# Nanobody mutations at the interface with a bacterial Rieske domain protein

The starting design is a nanobody (VHH) of 118 residues that, as modelled, meets a bacterial Rieske domain-containing protein with all three CDRs and part of its framework.

Target sequence: MTRHVVATVDQIPPGQRLLVTLAGREIGIFNIAGEYFAVGNRCPHNGASLCKGRVVGLVEASEPGSYQFSRRGEFVRCPWHGWEFDLRTGKSRCEPDRTKVRSYDLKVEPGGALTDDTLRAETFSVSVEQQYVVVEI

Starting nanobody sequence: EVQLQESGGGLVQAGGSLRLSCAASGSTSGIINTGWYRQAPGKQREVVAVINSIDNIYYVDSVKGRFTISRDNAKNTVYLQMNSLKPEDTAVYYCNVLIASGGLREEWGKGTLVTVSS

Co-folded model of the target and the binder:
Amino acid sequence: MTRHVVATVDQIPPGQRLLVTLAGREIGIFNIAGEYFAVGNRCPHNGASLCKGRVVGLVEASEPGSYQFSRRGEFVRCPWHGWEFDLRTGKSRCEPDRTKVRSYDLKVEPGGALTDDTLRAETFSVSVEQQYVVVEI
Amino acid sequence: EVQLQESGGGLVQAGGSLRLSCAASGSTSGIINTGWYRQAPGKQREVVAVINSIDNIYYVDSVKGRFTISRDNAKNTVYLQMNSLKPEDTAVYYCNVLIASGGLREEWGKGTLVTVSS
């Protein structure tokens, strides 16, 4: 398993996403309201780029007290055929046991906690207090 | 390697406009993310706007509706159009890129000063 520093948190602010290739794998990194997820980028149904898809979730009713967990069901919708994949698990909404994308372990770590050679860039100005998005493959 | 040149900063009165440019040169084919960041005296640097390689755009709340980030791929240049400027926008503005070429790395520009007088 190799850990890859892919960005600072400021480089992927809330609502943003980043498409990277790490160890030959296309990986979509999504920031949803301050929480980060890493999933395989290619829709297994048709090969579309999930990073080009829309993030959708459980729609909370506008009425007070309706739904308390709408953010926990955040999905990315494949842009071509509308299949939805859970950003936390990679599982499809329709066939969660059969159709899925790879889910990758992701952590946000301060620069002072980066104690191995996962930092590949000599030009990354690593700050002890800066927060980095780290993906494990 | 990638080198960044910011331009377009200066002194402007409140309500005015400036357009910042971040021109990238060198081995630019690996750039996957470009952002504008600013640092006011005595404050931490903050993200202002970010555009990625698939044209997904972010703005910090304090500039939404006033600032526009855009990209010209033919010129390897990212712009920040700053309208309705306020004294609170006074800061050094930095361009930053994230590069995926042989590994992930970043480059920073030297910064351009924007001063908004009341």

Residues are numbered sequentially along each chain, not by an antibody scheme. All structures and outcomes here come from computational prediction, and none is an experimental measurement.

The binder's CDR2 lies along a target loop and the strand that follows it. Val50 and Tyr58 rest against the target's Pro13, Asn52 hydrogen bonds to Gln16 and the Arg17 backbone, and Ile54 reaches Arg17 and Cys51. A helical turn of the target, containing Asp10 and Gln11, forms hydrogen bonds with the binder's Asn33, Tyr37, Asn96 and Glu106. Nonpolar contacts come from CDR1, where Ile32 meets the target's Leu18, and from CDR3, where Leu98 meets Leu18 and Phe124 and Leu104 meets Val6 and Val20.

Each design adds one mutation to the baseline, meaning the best design up to that point, and is compared with it.

## 1. p.Arg105Asp

The predicted effect of p.Arg105Asp in CDR3 is negative. Arg105 only grazes the target's Ala121, Thr123 and Phe124, yet with aspartate the complex can no longer be modelled reliably. Such light contacts do not explain the result, although reversing the charge or shortening the side chain may matter. The starting design remains the baseline.

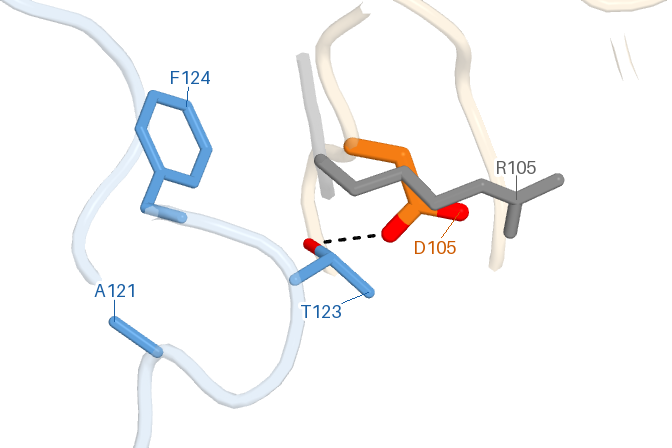
Close-up of p.Arg105Asp, with the old side chain in gray, the new one in orange and the target's Ala121, Thr123 and Phe124 in blue. These views use one predicted model apiece and draw its polar contacts as dashes; the description keeps to bonds found in a majority of the models.

## 2. p.Ile57Phe

With p.Ile57Phe in CDR2, predicted affinity is essentially unchanged. Isoleucine and phenylalanine both make only marginal contact with the target's Gln16, so the larger ring appears to find no additional surface to cover. The mutation is not carried forward.

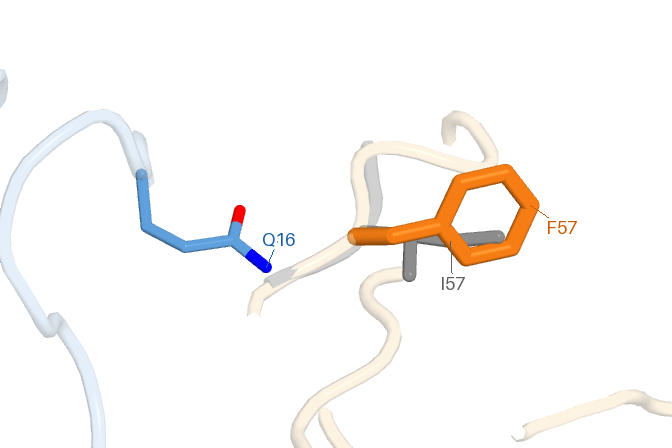
The p.Ile57Phe site beside the target's Gln16.

## 3. p.Glu106Gln

Predicted affinity increases with p.Glu106Gln in CDR3. Glu106 hydrogen bonds to the target's Gln11, bonds through its own backbone to Thr123 and lies against Phe124. Gln106 keeps only the Gln11 bond, and the binder's Tyr58 also loses contact with Pro14.

The contacts therefore do not account for the gain. One possibility is that a neutral amide, which both donates and accepts hydrogen bonds, costs less to shield from water than a carboxylate. This design becomes the baseline.

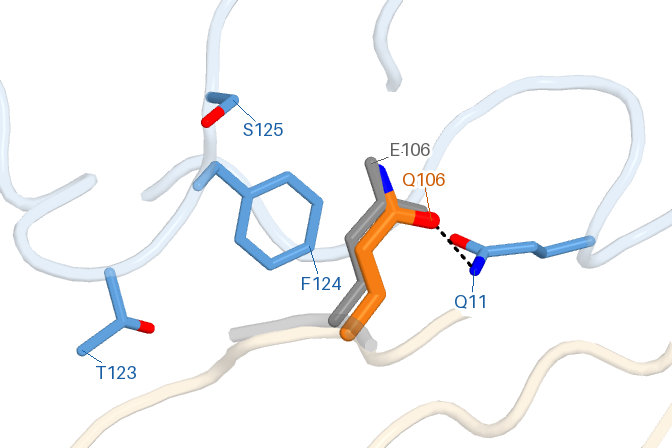
Close-up of p.Glu106Gln with target residues Gln11, Thr123, Phe124 and Ser125.

## 4. p.Asn52Ser

For p.Asn52Ser in CDR2, the predicted effect is negative. Asn52 hydrogen bonds to the target's Gln16 and the Arg17 backbone, whereas serine merely brushes these residues. The binder's Ile54 also loses a contact that it makes in the baseline with the target's Lys52. Serine is polar but probably too short to bridge to this strand, and Asn52 is retained.

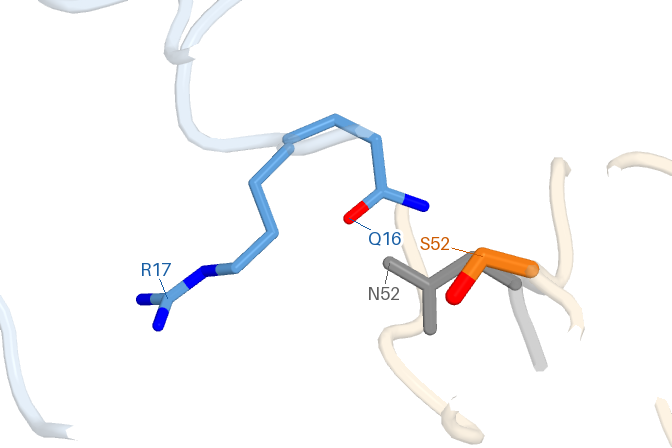
The p.Asn52Ser site with the target's Gln16 and Arg17.

## 5. p.Ile54Phe

The CDR2 mutation p.Ile54Phe increases predicted affinity. Ile54 sits against the target's Arg17, Cys51 and Lys52, and phenylalanine keeps these contacts while extending to Leu19. Elsewhere, the binder's Leu104 regains contact with Val20.

Arginine and lysine carry long hydrocarbon segments beneath their charged tips, so together with leucine and cysteine they can offer a largely nonpolar surface. A broad aromatic ring plausibly covers it more completely. Phe54 joins Gln106 in the baseline.

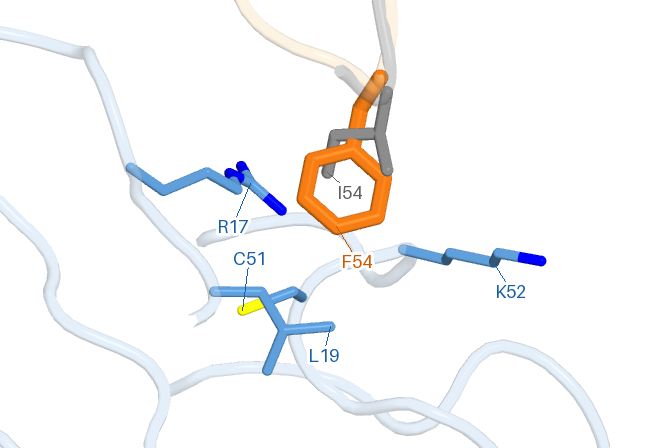
Close-up of p.Ile54Phe among the target's Arg17, Leu19, Cys51 and Lys52.

## 6. p.Asn52Arg

Predicted affinity decreases sharply with p.Asn52Arg in CDR2. The baseline asparagine bonds to the target's Gln16 and the Arg17 backbone, but the arginine variant has no dependable binding geometry from which to read contacts. Arginine may be too long for this close approach to the strand, and it would bring a positive charge near Arg17. The baseline stands.

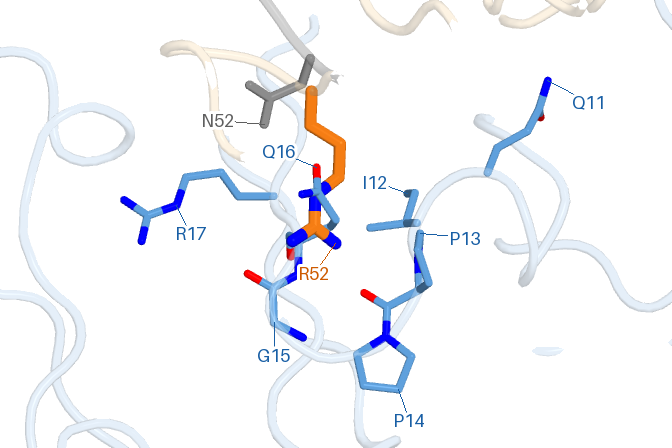
The p.Asn52Arg variant laid onto the earlier design's pose, with target residues Gln11 through Arg17.

## 7. p.Val50Gln

The mutation p.Val50Gln in CDR2 has a negative predicted effect. Val50 rests against the target's Pro13. Glutamine preserves that contact, reaches Gln11 and adds a hydrogen bond to the Asp10 backbone. However, the binder's Asn52 loses its bond to Gln16, and Leu98 separates from Phe124.

The longer polar side chain seems to gain local contacts at the expense of more valuable ones elsewhere. Val50 is kept.

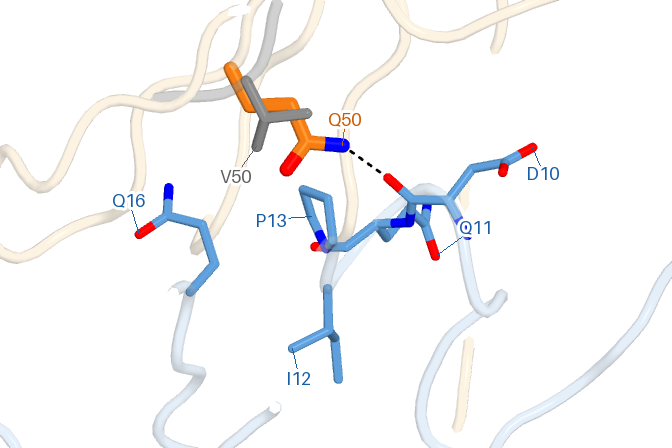
Close-up of p.Val50Gln with the target's Asp10, Gln11, Ile12, Pro13 and Gln16.

## 8. p.Asn52Trp

With p.Asn52Trp in CDR2, the predicted effect is strongly negative. The binder shifts on the target, and the asparagine's bonds to Gln16 and Arg17 disappear. Tryptophan instead bonds to the Val6 backbone and lies against Gln11 and Leu18.

The rearrangement gives the binder's Asn33 a new hydrogen bond to Gln11, and Tyr37 new ones to Asp10 and Gln11. It costs Asn33 its bond to the Gln11 backbone, Ile32 its contact with Leu18 and Val50 its contact with Pro13. The indole is probably too bulky for the original arrangement. With smaller and larger replacements both faring worse, asparagine appears well matched in reach and bonding, and it stays.

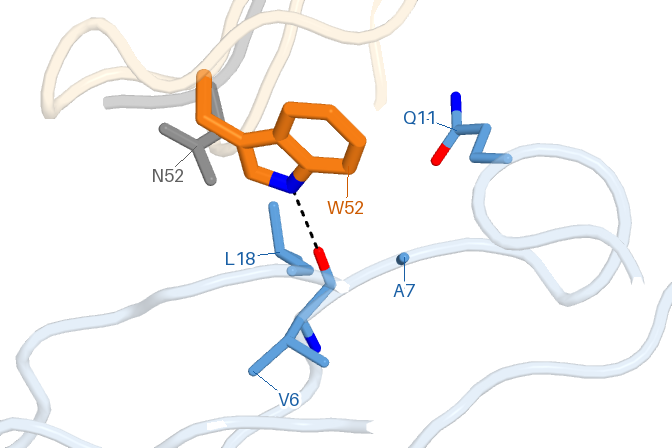
Close-up of p.Asn52Trp, with the old binder laid onto the new pose and the target's Val6, Ala7, Gln11 and Leu18 drawn.

## 9. p.Asn96Tyr

A large decrease in predicted affinity follows p.Asn96Tyr in CDR3. Asn96 hydrogen bonds to the target's Gln11, while the tyrosine variant cannot be placed on the target with confidence. Because the binder's Asn33 and Gln106 also converge on that glutamine, there may be little room for an aromatic ring. The mutation is discarded.

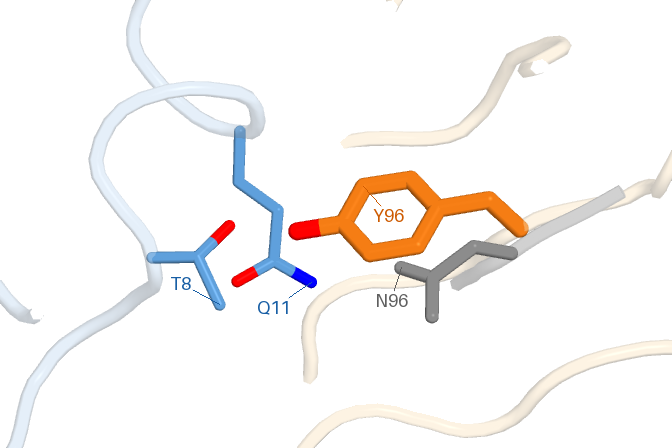
The p.Asn96Tyr variant laid onto the earlier design's pose, near the target's Thr8 and Gln11.

## 10. p.Leu98Ala

The predicted effect of p.Leu98Ala in CDR3 is strongly negative. Leu98 spans the target's Leu18 and Phe124, two hydrophobic residues far apart in sequence. With alanine, no reliable complex emerges. A lone methyl group would likely leave this nonpolar patch poorly filled, and the baseline keeps leucine.

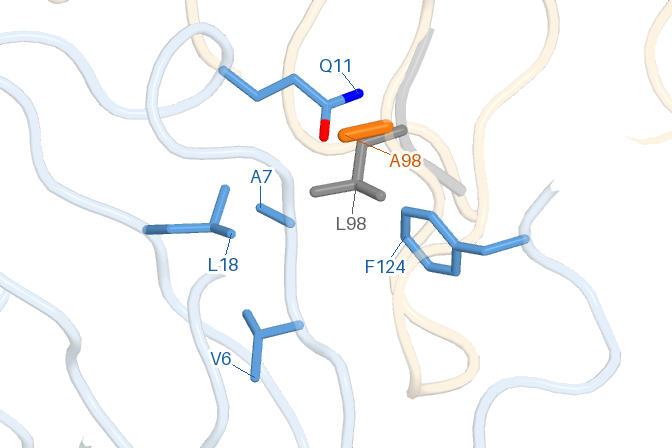
The p.Leu98Ala variant laid onto the earlier design's pose, with the target's Val6, Ala7, Gln11, Leu18 and Phe124.

## 11. p.Phe54Ser

Introducing p.Phe54Ser in CDR2 greatly decreases predicted affinity. Phe54 covers the target's Arg17, Leu19, Cys51 and Lys52, whereas the serine variant's placement is uncertain. A small hydroxyl side chain offers almost no nonpolar surface, so the loss is consistent with this patch acting as a hydrophobic anchor. Phe54 is retained.

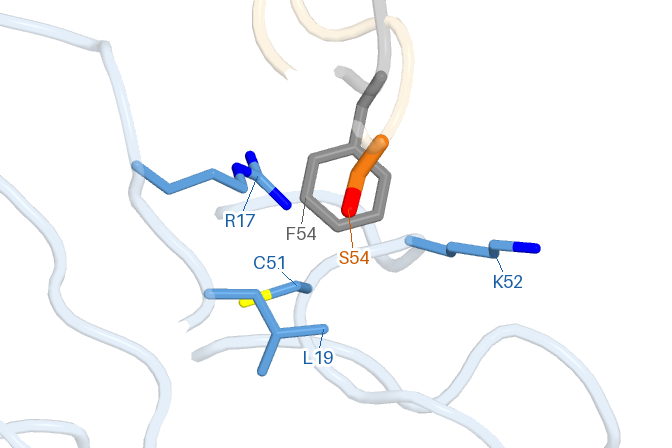
The p.Phe54Ser site with target residues Arg17, Leu19, Cys51 and Lys52.

## 12. p.Tyr58Arg

For p.Tyr58Arg in CDR2, predicted affinity decreases steeply. In the baseline, Tyr58 lies against the target's Pro13 and Gln16, and with arginine the binding mode is unresolved. Aromatic rings often stack well against proline, an interaction that a flexible, charged side chain may fail to reproduce. The baseline does not change.

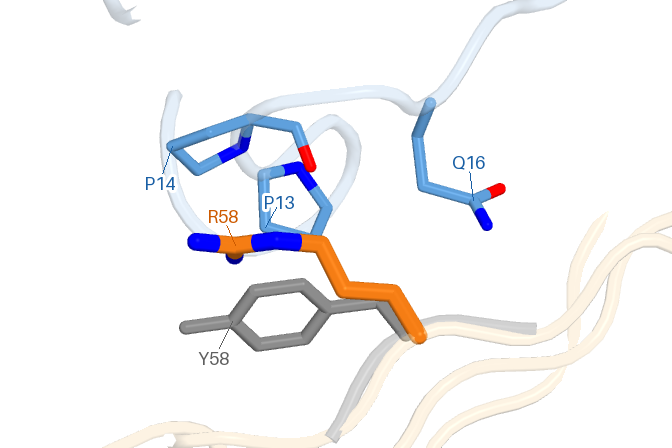
The p.Tyr58Arg variant laid onto the earlier design's pose, beside the target's Pro13, Pro14 and Gln16.

## 13. p.Phe54Val

The predicted effect is negative for p.Phe54Val in CDR2. Valine keeps the contact with the target's Lys52 but gives up those with Arg17, Leu19 and Cys51. The binder's Val50 gains a backbone hydrogen bond to Gln16, while Leu104 loses Val20. Since valine is also nonpolar, the result suggests that this site needs reach as well as hydrophobicity. Phenylalanine stays.

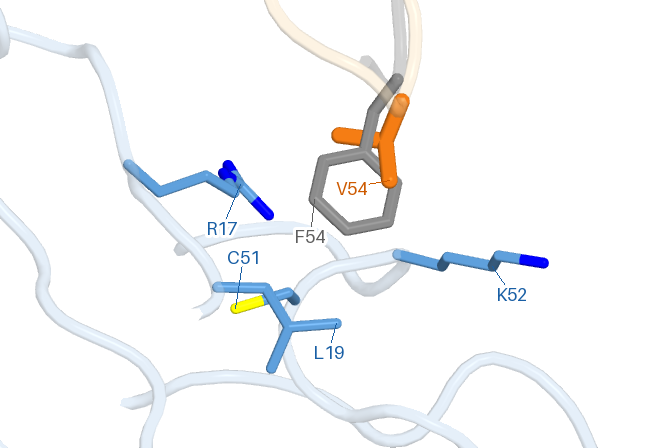
Close-up of p.Phe54Val with the target's Arg17, Leu19, Cys51 and Lys52.

## 14. p.Leu98Phe

The CDR3 mutation p.Leu98Phe has a strongly negative predicted effect. Leucine fits against the target's Leu18 and Phe124, but the phenylalanine variant yields no trustworthy arrangement of the two proteins. Together with the alanine result, this points to a site selective for size and shape, where a rigid ring may be too large and a methyl group too small. Leu98 is kept.

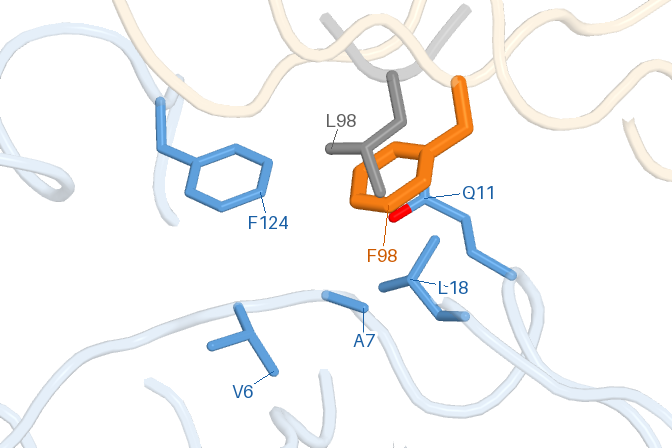
Close-up of p.Leu98Phe with target residues Val6, Ala7, Gln11, Leu18 and Phe124.

## 15. p.Ala100Asp

With p.Ala100Asp in CDR3, the predicted effect is positive. Ala100 has no consistent contact with the target, whereas aspartate hydrogen bonds to the backbone of Thr21. The binder's Gln106 also gains a bond from its backbone to Thr123, while Arg105 loses contact with that residue.

A short carboxylate side chain is well suited to accepting a bond from a strand's backbone amide, and here it probably adds an attachment point at little cost. Asp100 enters the baseline alongside Phe54 and Gln106.

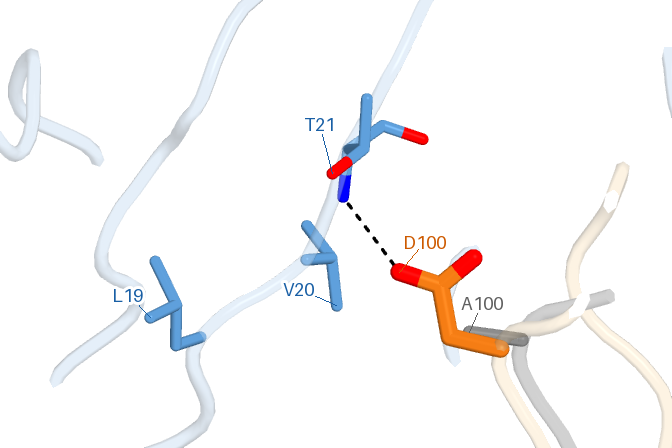
The p.Ala100Asp site beside the target's Leu19, Val20 and Thr21.

## 16. p.Phe54Asn

Predicted affinity decreases with p.Phe54Asn in CDR2. In place of the ring's contacts with the target's Arg17, Leu19, Cys51 and Lys52, asparagine only skims Cys51 and Lys52. The binder's Val50 gains a backbone bond to Gln16, which evidently does not compensate. As with serine and valine, the likely cause is reduced coverage of the nonpolar surface, and the baseline is unchanged.

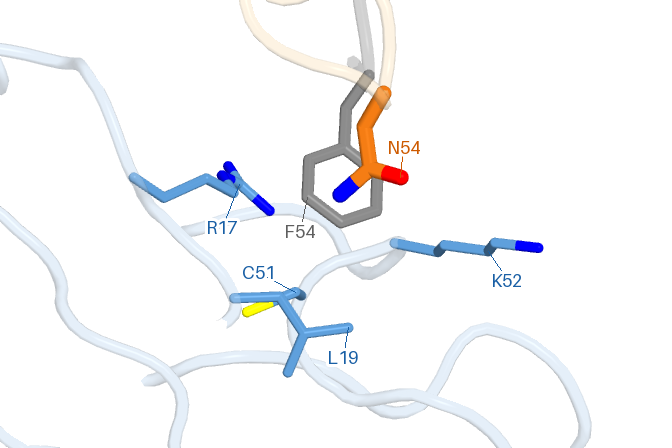
Close-up of p.Phe54Asn among the target's Arg17, Leu19, Cys51 and Lys52.

## Final design

The best design overall carries p.Ile54Phe, p.Ala100Asp and p.Glu106Gln. Its predicted affinity is much higher than that of the starting design, and its interface is modelled with confidence.

Final nanobody sequence: EVQLQESGGGLVQAGGSLRLSCAASGSTSGIINTGWYRQAPGKQREVVAVINSFDNIYYVDSVKGRFTISRDNAKNTVYLQMNSLKPEDTAVYYCNVLIDSGGLRQEWGKGTLVTVSS

In this complex, the binder's Gln106 bonds to both Gln11 and Thr123 and lies against Phe124. The framework also contributes, with Tyr37 and Val47 meeting the target's Asp10 and Gln44 bonding to Glu129.

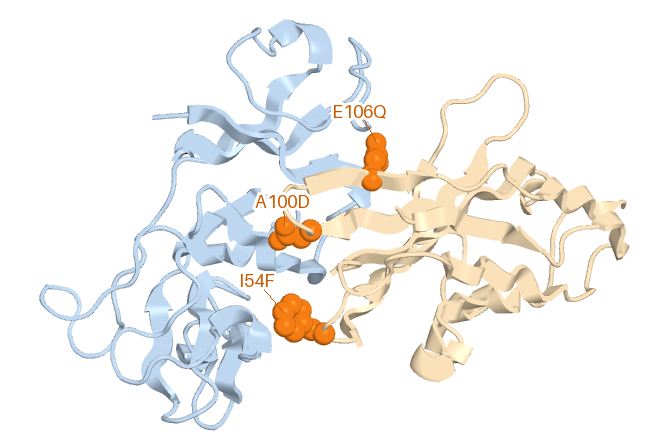
The whole final complex, with the target in pale blue, the binder in pale orange and the side chains that differ from the start as orange spheres.

## What the predictions favor against this target

The predictions favor nonpolar side chains matched to each patch. Binder position 54 does best with a large aromatic ring across the target's Arg17, Leu19, Cys51 and Lys52, while position 98 prefers the intermediate size of leucine against Leu18 and Phe124. Around the target's Pro13, compact Val50 and aromatic Tyr58 are preferred to the replacements tried.

The favored polar contacts use amides and a short carboxylate. The binder's Asn52 bonds to Gln16 and the Arg17 backbone, Asn96 and neutral Gln106 bond to Gln11, and Asp100 reaches the Thr21 backbone. Position 57 appears indifferent between isoleucine and phenylalanine.

The predictions argue against small or polar residues at binder position 54, resizing the side chains at 52 or 98, a bulky ring at 96, arginine at 58 and aspartate at 105. They also caution against adding hydrogen bonds that displace existing contacts, as glutamine at 50 and tryptophan at 52 do.